User: How does a nanobody grip a mostly helical surface where acidic side chains lie right beside hydrophobic ones? Burying a charge costs energy unless a polar partner replaces the lost water, while nonpolar patches need a close fit. My target is a plasmid stabilization protein from Sulfuricurvum.

Target: MPHNIVYLEHAYTDLEIILDHIAEDSPSRAVEYLEFLKNGISKLSDFPHLGVMCKRKHIRRECRVLIIENYLVFYKIDEIVPTVIIGRVLHRSINYKTKKLF

Starting nanobody: EVQLVESGGGVVQPGGSLRLSCAASGFTIGDYMVYWYRQAAGIERELIASILTSGIIRYVDSVKGRFTISRDNSENTMYLQMNSLRAEDTGLYYCAAARVDATSGRPPLMYWGQGTLVTVSS

Co-folded model of the target and the binder:
């Protein structure tokens, strides 16, 4: 059974910022890259455990990180209502240890 | 159908002002990230200003302090106020709109207007 994928507000804003930065140089590349990221994230619908477990527990009992090129997708799984909850989409250079993830 | 229609371009002298409009139809402009781009002859389009859905506004350095992007949700229109115009501001000005949506049934993520010509010459 596929999981629904839900983006939290911070994750949605993260994606807008990524698109906006790339669109400064190339709007067509920005759209293509956003589609690439979303397609990678969409795999979590069928394979919710694809990401590695978070080595550090900041906020939740369960946290996973899907790595897509230079981006880290922080998410968790709700097994009761089968849902993948996307908390953040951050470039790996960002100090995510200082960020609220969910 | 999504449509963006620019207007307000024209010929002005250096130091002059113009106000560009971009009227949106087929969608609510407040739900989209919105952009102004310009294209001078022989150069690729360059982003000059943006408004994210959150209301965050960004400008490139070459227009900061001279241009102001704004959005009027009641008129479903965005604007670019251009002051202290220079010859290098000459070009076609395009508005664009984009959204970050869930992946199912993916329409194009970025829509473009047809452009309005701005000429800054003495």
């Amino acid at each position: 059974m596929p999981h629904n994928i839900v983006y939290l507000e911070h994750a949605y804003t993260d994606l807008e910022i990524i698109l906006d930065h790339i669109a400064e140089d190339s709007p067509s590349r920005a759209v293509e890259y956003l589609e690439f990221l979303k397609n990678g994230i969409s795999k979590l619908s069928d394979f919710p455990h694809l990401g590695v477990m978070c080595k550090r527990k900041h906020i939740r009992r369960e946290c996973r990180v899907l790595i897509i090129e230079n981006y880290l997708v922080f998410y968790k799984i709700d097994e009761i209502v089968p849902t993948v909850i996307i908390g953040r989409v951050l470039h790996r250079s960002i100090n995510y240890k200082t960020k609220k993830l969910f | 159908e999504v449509q963006l229609v620019e207007s307000g371009g024209g010929v002005v002298q250096p130091g002059g002002s113009l106000r560009l409009s971009c009227a949106a139809s087929g969608f609510t402009i407040g739900d989209y990230m919105v952009y102004w781009y310009r294209q001078a002859a022989g150069i690729e389009r360059e982003l000059i200003a943006s408004i994210l859905t959150s209301g965050i506004i960004r400008y490139v350095d070459s227009v900061k302090g001279r241009f102001t992007i704004s959005r009027d949700n009641s008129e479903n229109t965005m604007y670019l106020q251009m002051n202290s115009l220079r010859a290098e501001d000459t070009g076609l000005y395009y508005c664009a709109a984009a959204r970050v949506d869930a992946t199912s049934g993916r329409p194009p993520l970025m829509y473009w207007g047809q452009g309005t010509l701005v000429t800054v010459s003495s």

Advisor: The starting design divides the work. With each chain numbered sequentially, not by an antibody scheme, binder S50, T53 and R58 in CDR2 meet the target's acidic E16, D20 and E24. Binder V100 in CDR3 sits among target Y12, L15, E16 and L34, while framework Y37 and W112 cover target P27. All structures and binding effects here are computed; none of these nanobodies has been made or tested.

User: Binder Y35, in CDR1, only grazes target L19 and D20. Does Y35→N hurt binding?

Advisor: Yes, predicted binding suffers badly, and the design has no reliable pose. The ring may fill space or support neighboring loops in a way that small, polar asparagine cannot. The start remains the current lead.

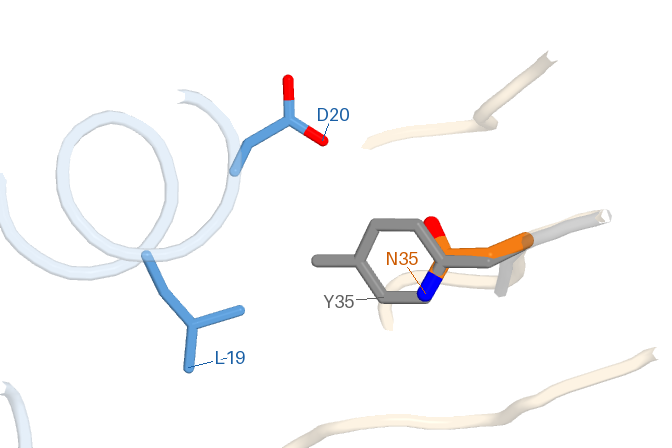
Y35→N laid onto the earlier pose near target L19 and D20, with the old side chain gray, the new one orange and target residues blue. Here and below, any dashes link polar atoms that lie close in one sampled model; the text counts only contacts that most of the models share.

User: Besides its packing, binder V100 makes a backbone hydrogen bond to target Y12. Is V100→I worth pursuing?

Advisor: No, it is predicted to bind worse, and its placement is uncertain. Isoleucine adds just one carbon, which suggests there is little spare room.

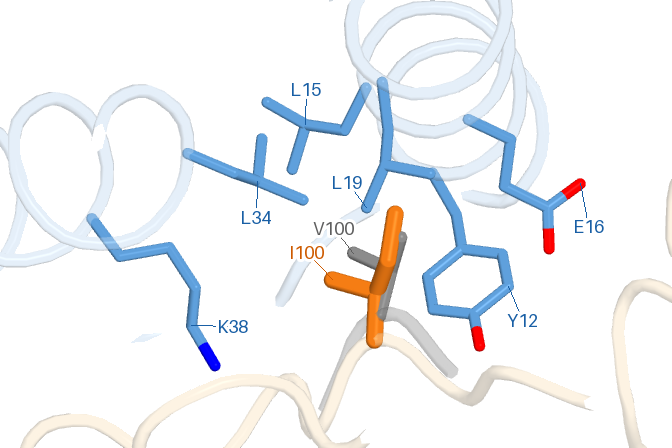
V100→I among target Y12, L15, E16 and L34.

User: Binder D101, in CDR3, hydrogen-bonds to target K38 through its backbone. Would you keep D101→Y or drop it?

Advisor: Either way; modelled binding hardly shifts. Tyrosine makes the same backbone bond, which probably explains the tolerance. The current lead retains D101.

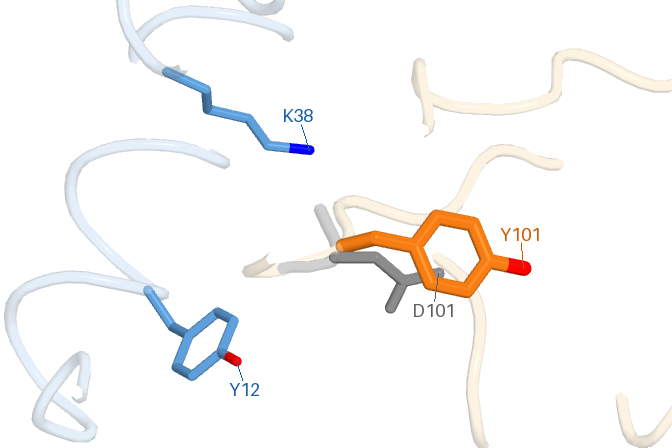
D101→Y beside target Y12 and K38.

User: Next along the loop, A102 brushes target K38. Does A102→L hurt?

Advisor: No, it helps predicted binding, and this design becomes the current lead. Leucine reaches target Y7, Y12 and L15, and binder S104 gains a backbone hydrogen bond to target K38. The likely benefit is covering a hydrophobic patch beyond alanine's reach.

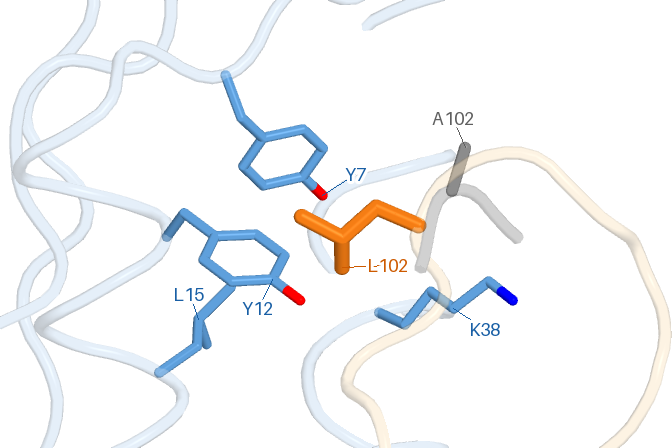
A102→L with target Y7, Y12, L15 and K38.

User: In CDR3, P107 skims target E35, and P108 rests on target V31, L34 and E35. Is P107→R with P108→Y worth pursuing?

Advisor: No, the pair is expected to bind worse. The arginine finds no lasting partner, the tyrosine holds target V31 and L34 but not E35, and binder S104 loses its bond. The prolines may shape the loop, though their separate roles are unresolved.

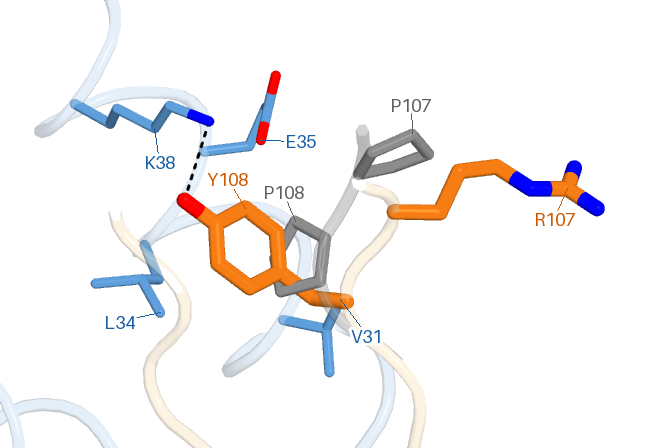
P107→R and P108→Y near target V31, L34, E35 and K38.

User: Binder M33, in CDR1, lies against target E16, L19 and D20, and binder D101 has its backbone bond to target K38. Would you keep M33→K with D101→W?

Advisor: Drop it; computed binding falls sharply, leaving no trustworthy pose. Despite the nearby acids, lysine may be costly to bury against target L19, but the tryptophan could also be responsible.

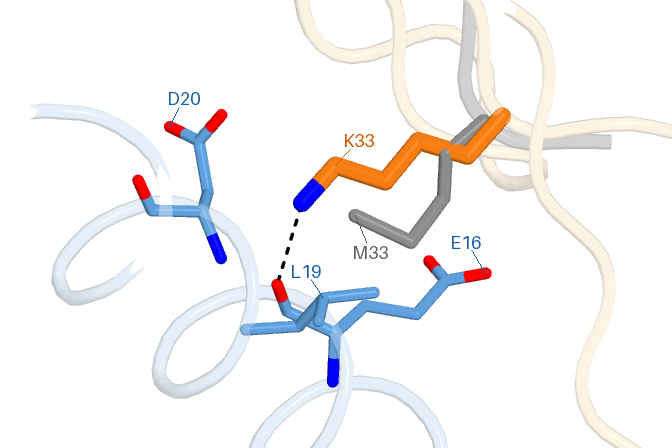
M33→K beside target E16, L19 and D20.

User: Back at binder V100, nestled among target Y12, L15, E16 and L34, does V100→Y hurt?

Advisor: Yes, predicted binding is far worse, with no dependable placement. As with isoleucine, crowding is the likely cause, and this ring is much bulkier.

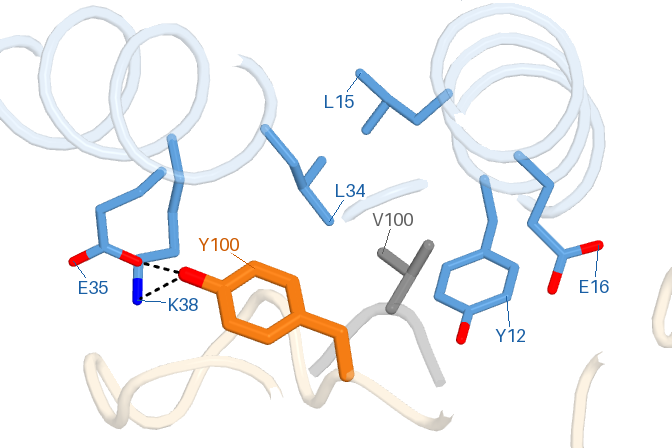
V100→Y among target Y12, L15, E16 and L34.

User: Is Y35→F worth pursuing, at the binder tyrosine that lightly touches target L19 and D20?

Advisor: Yes, it is predicted to bind better and joins L102 in the current lead. Phenylalanine grazes the same residues plus target A23, too small a contact change to explain the gain. Taken with the asparagine result, this suggests the position suits a ring without a polar group.

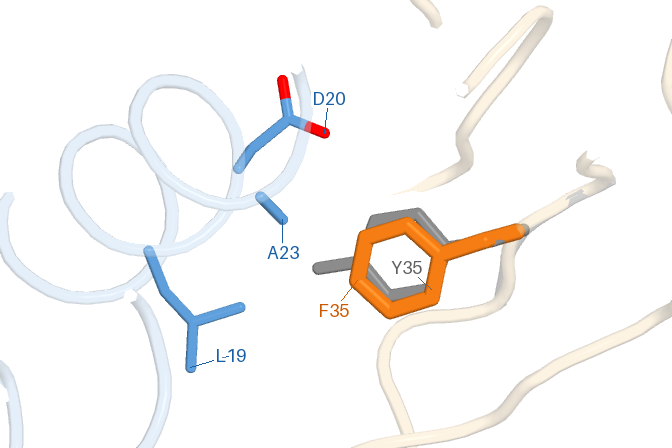
Y35→F near target L19, D20 and A23.

User: In CDR2, S50 hydrogen-bonds to target D20, while T53 leans on target E16 and bonds to it through both backbone and side chain. Would you keep S50→R with T53→Y?

Advisor: Drop it; modelled binding suffers greatly, and no convincing pose emerges. Small hydroxyl groups probably fit these carboxylates at a distance that large side chains cannot match, though neither substitution can be blamed alone.

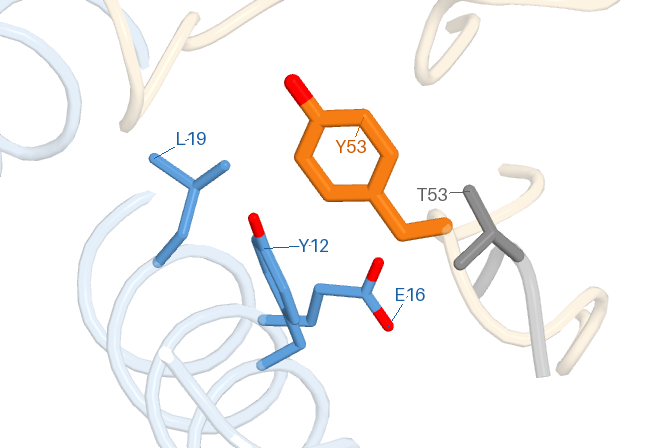
T53→Y near target Y12, E16 and L19.

User: Binder L102 now contacts target Y7, Y12, L15 and K38. Does L102→V hurt?

Advisor: No, predicted binding is essentially unchanged. Valine holds only target Y7 and Y12, and binder S104 loses its bond to target K38. Covering the two aromatic rings may be enough, with that bond contributing little. The current lead retains leucine.

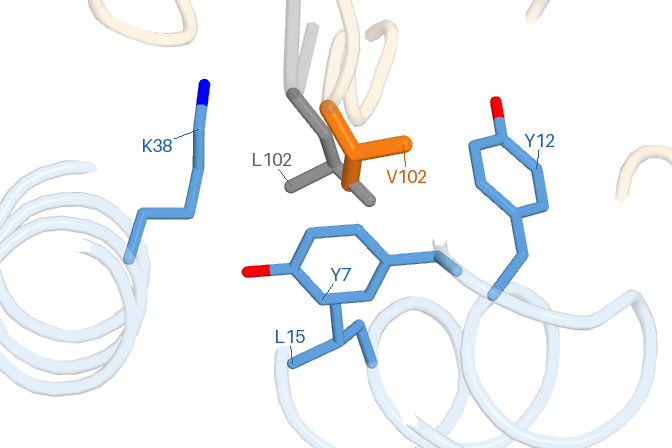
L102→V with target Y7, Y12, L15 and K38.

User: Is S50→N worth pursuing, changing only the binder serine that bonds to target D20?

Advisor: No, it is computed to bind worse. Asparagine still makes a hydrogen bond there, but binder L52 loses contact with target I17. The longer side chain may nudge CDR2 out of place.

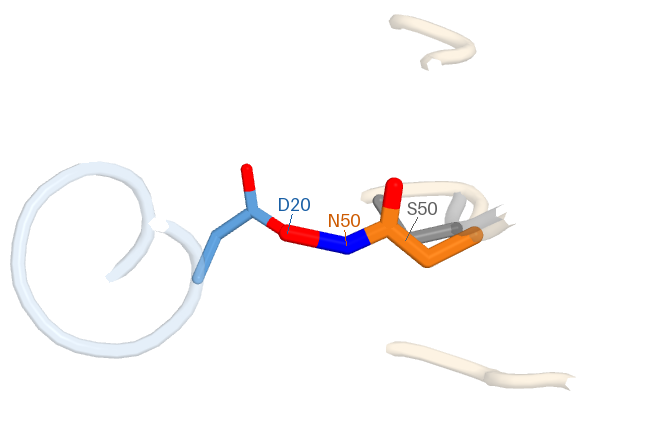
S50→N beside target D20.

User: Binder S50 has that bond to target D20, and G105 in CDR3 just reaches target K38. Would you keep S50→A with G105→A?

Advisor: Drop it; predicted binding is far worse, without a reliable pose. Alanine cannot replace the serine's hydrogen bond, and losing glycine may strain the loop. Either or both could matter.

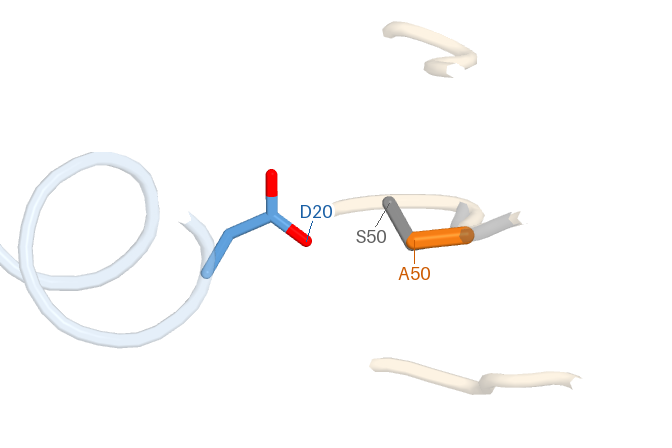
S50→A laid onto the earlier pose beside target D20.

User: Binder M110, in CDR3, sits against target P27. Does M110→D hurt?

Advisor: Yes, it weakens predicted binding. Aspartate makes no stable contact, binder S104 and R106 lose their backbone bonds to target K38, and binder P108 leaves target E35. A short, charged group seems ill suited to this nonpolar spot and may unsettle the loop.

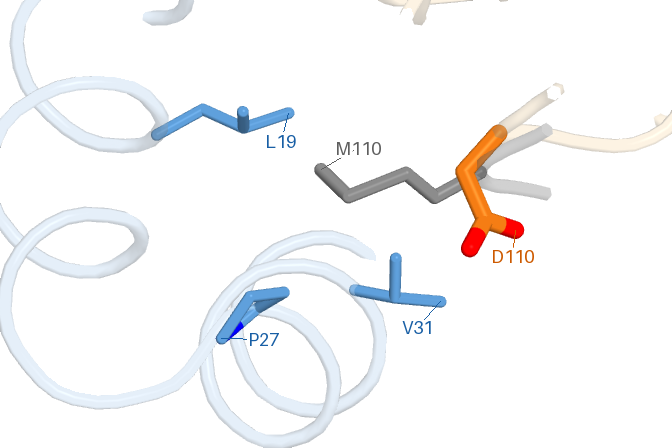
M110→D near target L19, P27 and V31.

User: Binder S54, in CDR2, has only glancing contact with target T13 and E16. Is S54→T worth pursuing?

Advisor: Not for binding, which is predicted to stay about the same. Threonine touches the same residues just as lightly, so the extra methyl probably sits at the rim. The current lead retains serine.

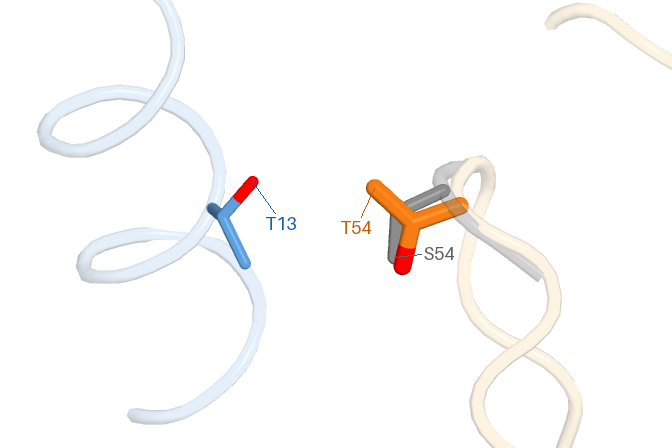
S54→T beside target T13.

User: Would you keep V100→H, at the binder valine that bonds to target Y12 and also meets L15, E16 and L34?

Advisor: Drop it; computed binding suffers. Histidine still contacts target Y12, E16 and L34, but loses L15 and the backbone bond. All three replacements are larger than valine, consistent with a tight space.

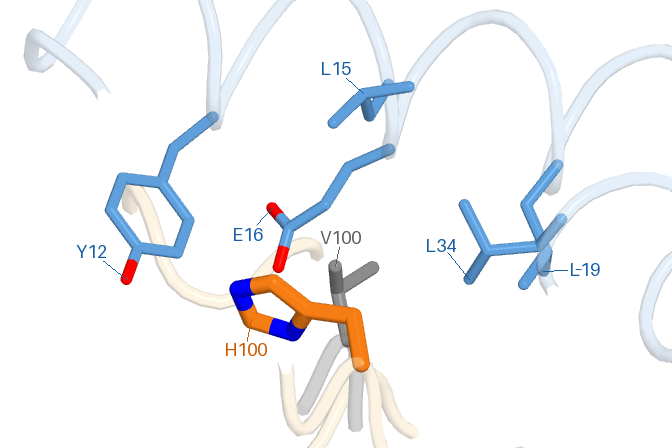
V100→H among target Y12, L15, E16, L19 and L34.

User: In CDR3, A98 has no consistent target contact, and G105 brushes target K38. Does A98→L with G105→D hurt?

Advisor: No, the pair improves predicted binding and becomes the current lead. Leucine lightly touches target V31 and L34, aspartate grazes target K38, and binder F35 settles against target A23. Leucine may fill a gap and aspartate may attract the lysine, but no salt bridge appears, and neither substitution can take sole credit.

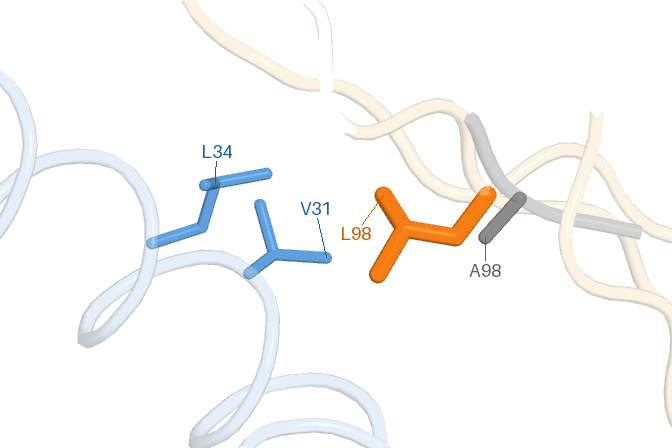
A98→L near target V31 and L34.

User: Which design ranks highest overall?

Advisor: The one carrying Y35→F, A98→L, A102→L and G105→D. It is predicted to bind far better than the start, with a confidently modelled interface.

Its sequence: EVQLVESGGGVVQPGGSLRLSCAASGFTIGDYMVFWYRQAAGIERELIASILTSGIIRYVDSVKGRFTISRDNSENTMYLQMNSLRAEDTGLYYCAALRVDLTSDRPPLMYWGQGTLVTVSS

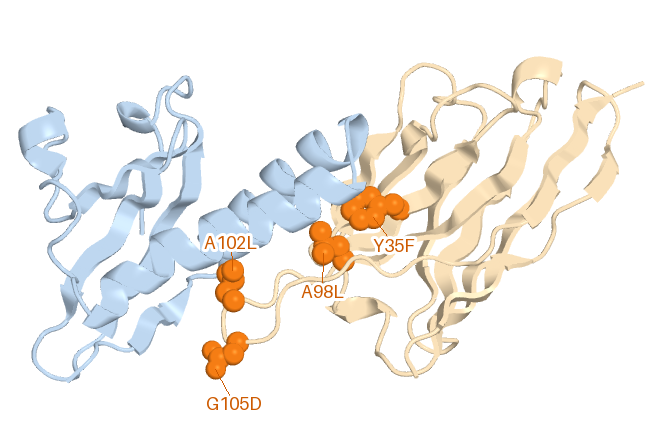
The whole final complex, with the target pale blue, the binder pale orange and side chains that differ from the start as orange spheres.

User: What does this target want from a binder?

Advisor: Along the target's acidic E16, D20 and E24, the predictions favor the existing polar partners: small hydroxyl side chains at binder S50 and T53, alongside salt bridges from R58. Binder M33 and L52 pack around them.

Elsewhere they favor hydrophobic side chains sized to the space: phenylalanine at binder position 35, valine at 100, and leucine or valine at 102 over target Y7 and Y12. Binder Y37, M110 and W112 cover target P27, binder P108 lies on target V31 and L34, and the CDR3 backbone holds target K38. Binder L98 and D105 are favored as a pair, while positions 54 and 101 tolerate threonine and tyrosine, respectively.

On the binder, the predictions argue against extra bulk at 100, asparagine at 35 or 50, and aspartate at 110. They also disfavor replacing both CDR3 prolines, as well as the paired substitutions that remove M33 or S50.